Antibody Fv design against a Cytophagales nucleotidyltransferase domain-containing protein

Target sequence: MTSLQQITSEFKQSMLRLYGDQLAQVILYGSYARGDYNAESDVDLAVVLHIERVERWREVERIAPVVVDLSVKYNCLISPIVLEASRLNGSQNLFIRHVRQEGIAL

Starting Fv, numbered sequentially along each chain: VH: QVQLVQSGAEVQKPGASVKVSCKASGYISRRYLINWVRQATGQGLEWMGWMWPRLGLIGYAQKFQGRVTLTRNTSISTAYMELTSLRSEDTAVYYCATSNLKSPETLLLLNYWGQGTLVTVSS VL: DIQLTQSPSSLSASVGDSVTITCRASQGISSALAWYQQRPGKVPEVLIYAASSLQSGVPSRFSGSGSGTDFTLTISSLQPEDVATYYCQKTNNYDGTFGQGTRLEIK

The predicted pose of the binder on its target:
Amino acid sequence: MTSLQQITSEFKQSMLRLYGDQLAQVILYGSYARGDYNAESDVDLAVVLHIERVERWREVERIAPVVVDLSVKYNCLISPIVLEASRLNGSQNLFIRHVRQEGIAL
Amino acid sequence: QVQLVQSGAEVQKPGASVKVSCKASGYISRRYLINWVRQATGQGLEWMGWMWPRLGLIGYAQKFQGRVTLTRNTSISTAYMELTSLRSEDTAVYYCATSNLKSPETLLLLNYWGQGTLVTVSS
Amino acid sequence: DIQLTQSPSSLSASVGDSVTITCRASQGISSALAWYQQRPGKVPEVLIYAASSLQSGVPSRFSGSGSGTDFTLTISSLQPEDVATYYCQKTNNYDGTFGQGTRLEIK
Repeated sequence: MTSLQQITSEFKQSMLRLYGDQLAQVILYGSYARGDYNAESDVDLAVVLHIERVERWREVERIAPVVVDLSVKYNCLISPIVLEASRLNGSQNLFIRHVRQEGIAL
Repeated sequence: QVQLVQSGAEVQKPGASVKVSCKASGYISRRYLINWVRQATGQGLEWMGWMWPRLGLIGYAQKFQGRVTLTRNTSISTAYMELTSLRSEDTAVYYCATSNLKSPETLLLLNYWGQGTLVTVSS
Repeated sequence: DIQLTQSPSSLSASVGDSVTITCRASQGISSALAWYQQRPGKVPEVLIYAASSLQSGVPSRFSGSGSGTDFTLTISSLQPEDVATYYCQKTNNYDGTFGQGTRLEIK
């Protein structure tokens, strides 16, 4: 049980190392962004990329070592998603709209 | 304290696919991982890959990349391993086994094993 | 990909003997090595984890040592029930590769 700021900072730094200029942003959303989390809550993180078409499961496989390492290190459960910057900005999908509206850019 | 029960033995033709299930019961930690290991008759153990079922995160051994697919259905606590383009050398017992996110040095330590599923590929 | 090479591939020894099995990693793995026992017809079971830590319920005649690339499993005062194949396994960094195994027989 460590500071959320440490977890999100290390995650963002790892995404910068993996993706470089392809990384548009990392967004904290869900209960940690709203402030209504509990001990069972995941740390919900969106990895937003400047890639025209994201193959979600390929990118999740690429980031999996970081997610596992940080989840072990901080005794937490990190829950990532990966999406295109264009989809974040333009989609009317209810989930993406919630990420856009309640998310905290890191 | 987790128990793993696998699906029954399978006989398949070369070129076919097989999907083995592994149902977990007992206390299932949010931190547990499912690993898949196979063993041909009289041969050694081959680690095939891992999955974190809670989040659907997956890693594959390089030898099996492209032929193995790991999936899960969390509502019934079941993991699946599918192996495609079967060959006679794929004849083996396939095991699921648990590890957990306890420490970096024991991440893939296989504490609890399923009973094994014999897959026979014969022409 | 890492390679783990066990030596010897097989051995035969008498009850009461002490035997040593080695596992060499192709690159350093710190202490992230486990030893398993697989008795005939049974699933593998953990003996040693983190190179030298004895799994609960495993007899103290089993011991492990080493770090980096060179690891050893020692079985002192062999018993008839120790007839098995023994495997080392790398347990870190998302590569759970096994050694090829060492078959132990009692004469």

All structures and binding effects described here were computed rather than measured.

The first variant, VH P104R in CDR-H3, left predicted affinity about the same. The proline had packed against V72 on a target helix. The arginine variant could not be placed reliably, so its contacts were unknown, and the starting design remained the parent sequence.

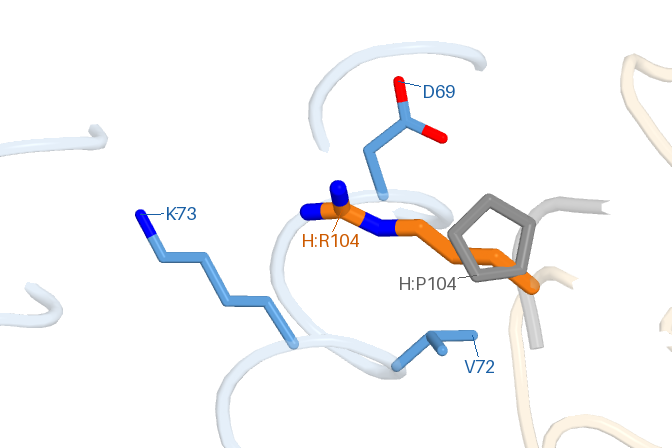
VH P104R beside target D69, V72 and K73, with the old side chain in gray, the new one in orange and target residues in blue. Here and below, any dashes link polar atoms that lie close in one sampled model; the text goes by what most predictions agree on, which may be fewer bonds.

VH L107R, also in CDR-H3, decreased predicted affinity. The leucine had rested on target V68. The variant's binding mode was uncertain, but a charged side chain was probably a poor partner for this nonpolar helix residue.

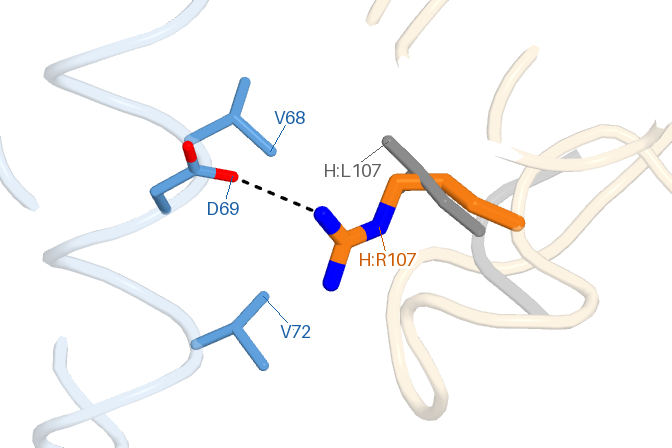
VH L107R with target V68, D69 and V72.

With VH N100D, predicted affinity was essentially unchanged. This CDR-H3 asparagine had no consistent contact with the target, and the variant's complex was too uncertain to show whether the added negative charge found a partner.

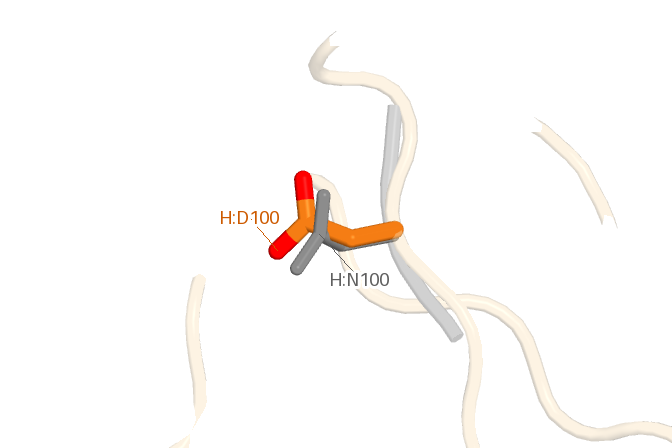
VH N100D, with no target residue near enough to be drawn.

The CDR-H2 replacement VH L57P made little difference to predicted affinity. The leucine had covered target V60, A64 and V67, a nonpolar stretch of helix. No reliable model showed how proline sat there, and leucine was retained.

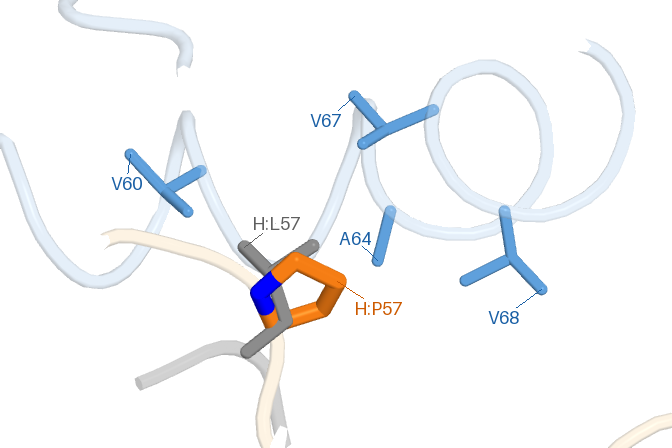
VH L57P with target V60, A64, V67 and V68.

VH L101E in CDR-H3 was predicted to destabilize the complex. The leucine had packed against target V68 and V72. The variant's placement was uncertain, but a carboxylate against these valines would probably lose contact with water and find no polar partner in return.

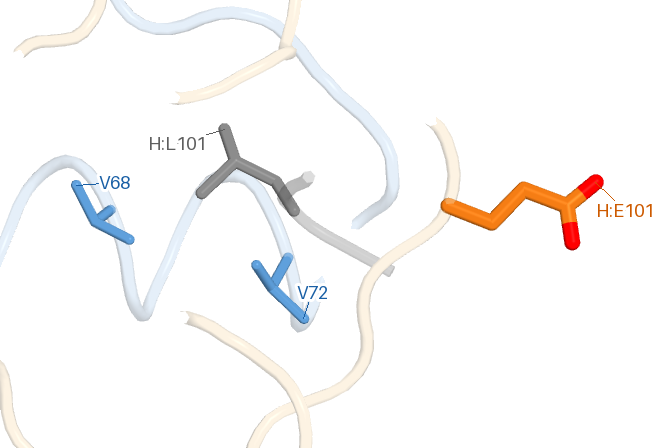
VH L101E, overlaid on the parent's pose, with target V68 and V72.

Predicted affinity held roughly level with VH R54M in CDR-H2. The arginine had formed a salt bridge with D42 in a target loop and packed against target L77, whereas methionine made no lasting contact. The contacts did not explain why this loss cost so little. Arginine stayed in the parent sequence.

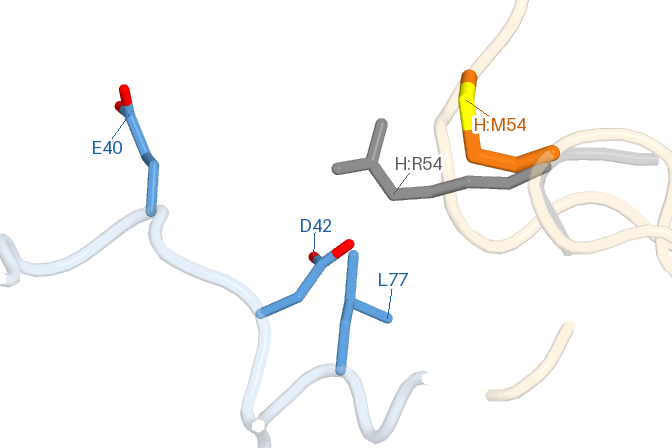
VH R54M with target E40, D42 and L77.

VH L101M increased predicted affinity. Methionine packed against target V68 and V72, as leucine had. Elsewhere, VL Y94 gained packing and a backbone hydrogen bond with target D69, while VH R31 lost its hydrogen bond to target N75. Unlike glutamate, methionine kept the position nonpolar, and its flexible, unbranched chain may have fitted the valines better than leucine. This variant became the parent sequence.

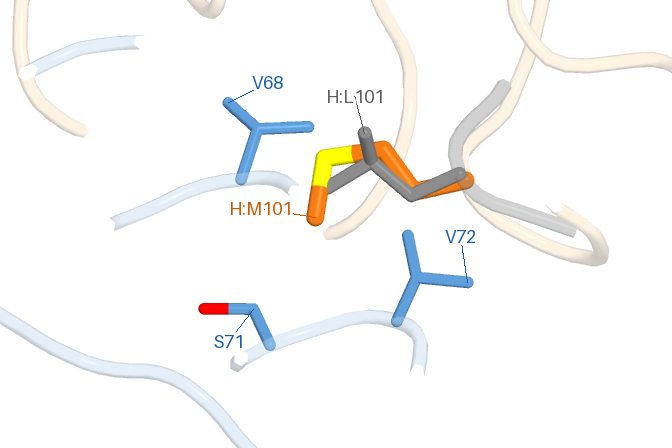
VH L101M with target V68, S71 and V72.

VH L55N in CDR-H2 was predicted to stabilize the complex greatly. Leucine had packed against target S79, whereas asparagine formed a hydrogen bond to the backbone of neighboring I78, in a target strand. VH R31 also gained packing against target L77. An amide can pair with a strand's exposed backbone groups in a way that leucine cannot, which probably accounted for the gain. The replacement joined VH L101M in the parent sequence.

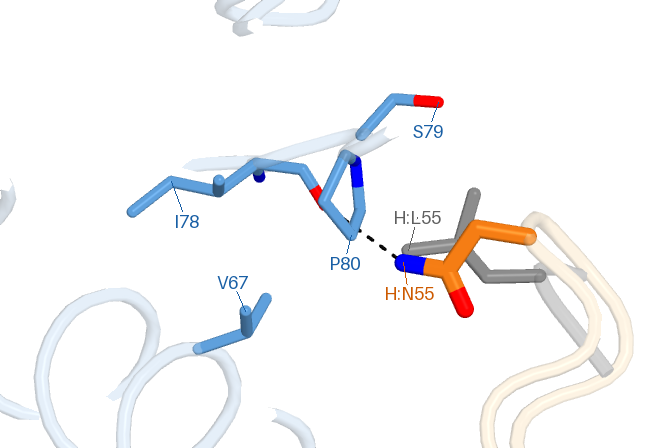
VH L55N with target V67, I78, S79 and P80.

On this parent, VH P104R sharply decreased predicted affinity. Proline had packed against target V72, while arginine only grazed V72 and D69. Losing a compact nonpolar contact may have mattered more here than in the starting design, where the same replacement had been neutral.

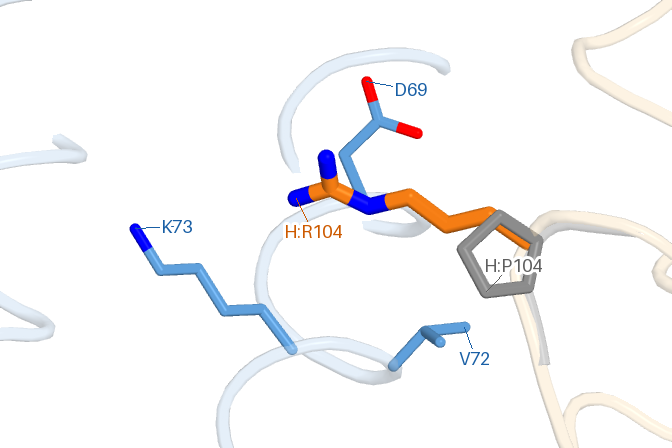
VH P104R with target D69, V72 and K73.

VH I58P in CDR-H2 was predicted to destabilize the complex substantially. Isoleucine had only brushed target E61 and A64, and proline made similarly faint contact with these and V60. VH R31 lost its packing against target L77. Such small changes did not explain the result, although proline's restricted backbone and missing amide hydrogen may have disturbed CDR-H2.

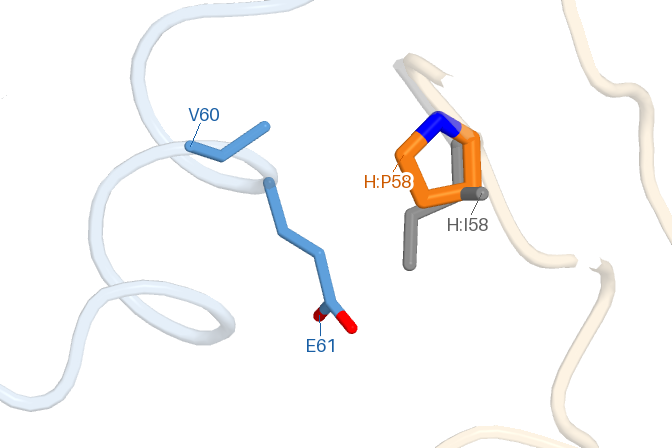
VH I58P with target V60 and E61.

Predicted affinity decreased with VL Y94M in CDR-L3. Tyrosine had packed against target P65, V68 and D69, with hydrogen bonds to the backbone of P65 and D69 and to the D69 side chain. Methionine kept only the packing on P65 and V68, and VH R31 lost its contact with target L77. This part of the helix appeared to favor a side chain that could hydrogen-bond as well as pack.

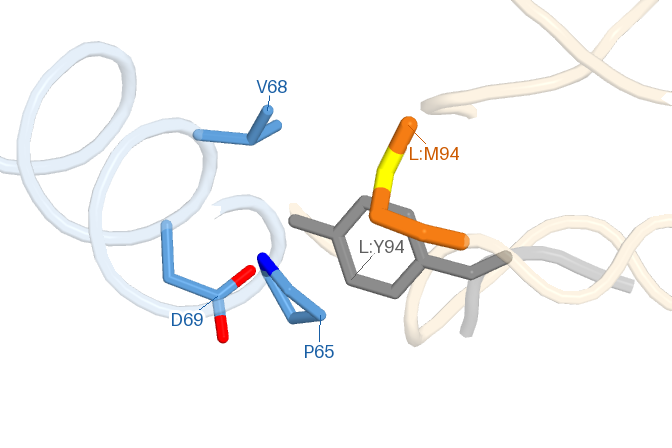
VL Y94M with target P65, V68 and D69.

The CDR-H1 replacement VH R31H caused a large decrease in predicted affinity. Arginine had hydrogen-bonded to the backbone of target S71 and C76 and packed against N75 and L77. Histidine kept only the C76 bond and the L77 packing. VH R30 gained a backbone bond to target A39, but packing was lost between VH R30 and target E40, VH W52 and target L77, and VH L57 and target V60. Histidine probably lacked the reach and the multiple donors needed to bridge the target's helix and the loop after it.

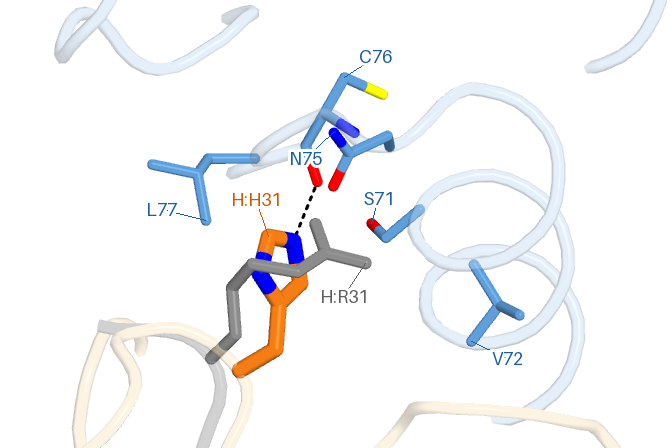
VH R31H with target S71, V72, N75, C76 and L77.

VH L108F in CDR-H3 was predicted to stabilize the complex. Neither leucine nor phenylalanine touched the target consistently, so the contacts offered no explanation. The larger ring may have supported the loop from within the antibody. It was carried into the parent sequence alongside VH L55N and L101M.

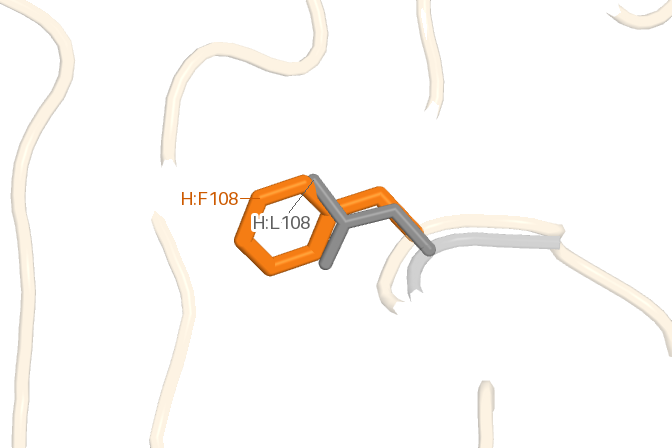
VH L108F, with no target residue near enough to be drawn.

Made in this background, VH P104R decreased predicted affinity steeply. Arginine kept the proline's contact with target V72 and formed a salt bridge with D69, but it also packed against the positively charged K73. VL Y94 lost its hydrogen bonds to the target P65 backbone and D69 side chain, along with its V68 packing. Charge repulsion and the disturbed tyrosine may have outweighed the salt bridge. On none of the parents had arginine improved on proline.

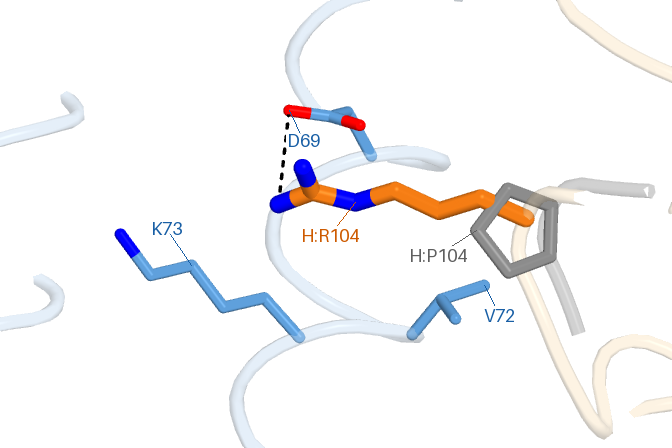
VH P104R with target D69, V72 and K73.

VH I58P on the same parent was predicted to destabilize the complex severely. Both isoleucine and proline packed against target E61. VH R31 gained a backbone bond to target N75 and packing on C76, while VL Y94 lost its V68 packing and its bonds to the P65 backbone and D69 side chain. As before, the local contacts changed little, suggesting an indirect effect through the CDR-H2 backbone.

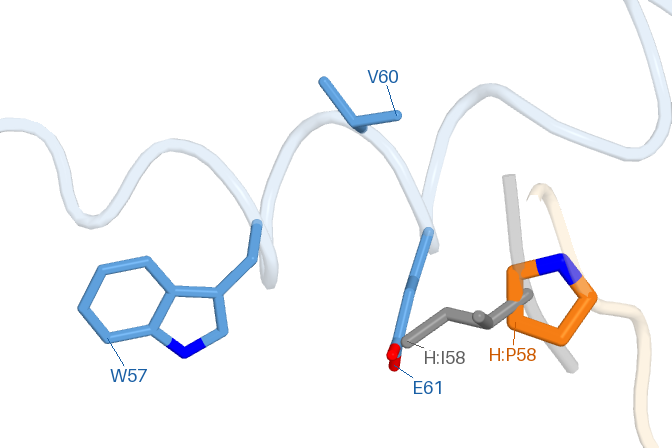
VH I58P with target W57, V60 and E61.

Predicted affinity decreased markedly with VH R54Y. Tyrosine still packed against target L77, but it replaced the D42 salt bridge with a hydrogen bond and packing. VH R30 lost its packing on target E40, and VL Y94 lost its P65 backbone bond and V68 packing. Methionine had been tolerated in the starting design without the salt bridge, so the rigid ring may have been the problem, or the charge may have mattered more in this parent.

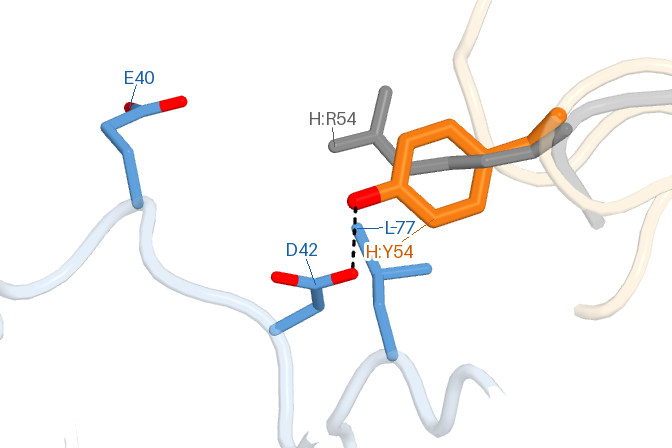
VH R54Y with target E40, D42 and L77.

VH R31S was predicted to destabilize the complex strongly. Serine kept none of arginine's contacts with target S71, N75, C76 and L77, probably because it was too short. VL N93 gained hydrogen bonds to target D69 and the P65 backbone, but VL Y94 lost its own P65 bond, and both it and VH W52 lost packing against target V68.

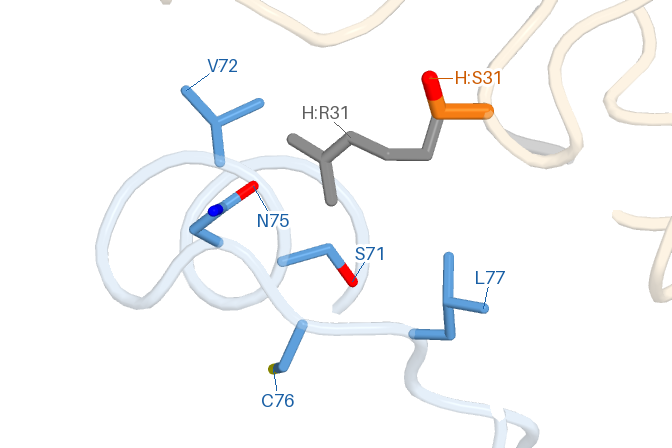
VH R31S with target S71, V72, N75, C76 and L77.

VH R31Y produced a large decrease in predicted affinity. Tyrosine packed against target L77 but made neither backbone bond, to S71 or to C76. VH R30 gained a backbone bond to target A39 and VL N93 a bond to D69, while VH W52 and VL Y94 lost the same contacts as with serine. Taken with histidine and serine, this suggested that bulk or polarity alone could not substitute for arginine's long, multi-donor side chain.

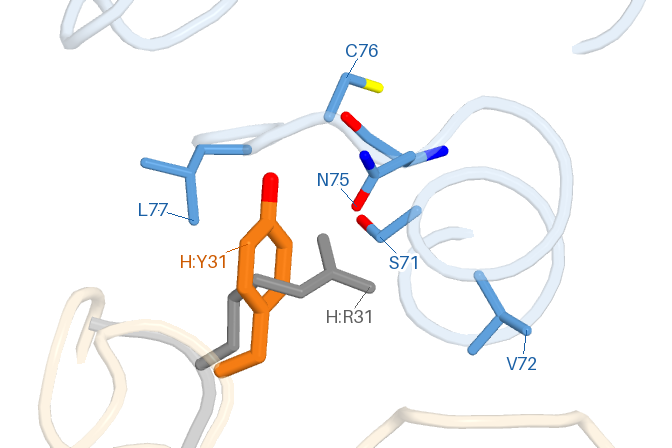
VH R31Y with target S71, V72, N75, C76 and L77.

The best design overall carried VH L55N, L101M and L108F. Its interface was modelled with confidence, and its predicted affinity was far higher than that of the starting design.

Final Fv: VH: QVQLVQSGAEVQKPGASVKVSCKASGYISRRYLINWVRQATGQGLEWMGWMWPRNGLIGYAQKFQGRVTLTRNTSISTAYMELTSLRSEDTAVYYCATSNMKSPETLFLLNYWGQGTLVTVSS VL: DIQLTQSPSSLSASVGDSVTITCRASQGISSALAWYQQRPGKVPEVLIYAASSLQSGVPSRFSGSGSGTDFTLTISSLQPEDVATYYCQKTNNYDGTFGQGTRLEIK

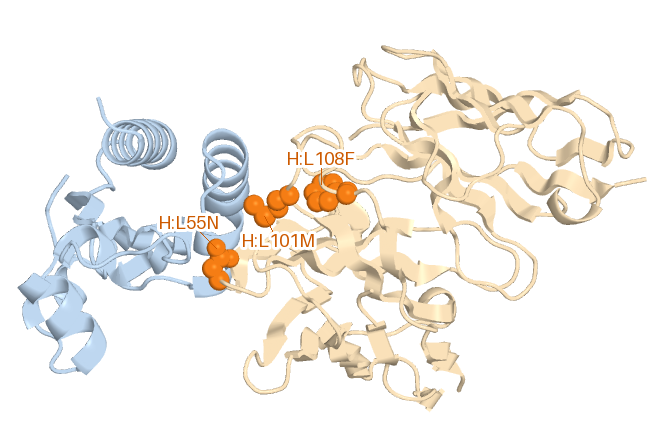
The final complex, with the target in pale blue, the Fv in pale orange and the side chains that differ from the start as orange spheres.

The predictions favored nonpolar cover for the target helix from V60 to V72. VH M101, P104 and L107 lay against V68 and V72, and VH L57 spanned V60, A64 and V67. VH W50 and W52 also packed on this helix but were never varied. VL Y94 combined aromatic packing with hydrogen bonds at target P65 and D69.

On the adjoining loops and strand, the predictions favored well-placed polar groups: arginine at VH 31 for the backbone of target S71 and C76, and asparagine at VH 55 for the backbone of I78. VH R30 and R54 paired with the acidic target residues E40 and D42, although R30 was untested and the evidence for the R54 charge was mixed. Away from the target, phenylalanine was preferred to leucine at VH 108.

The replacements to avoid, according to the predictions, were charged side chains facing the target valines at VH 101, 104 and 107, proline at VH 58, tyrosine at VH 54, methionine at VL 94, and histidine, serine or tyrosine at VH 31.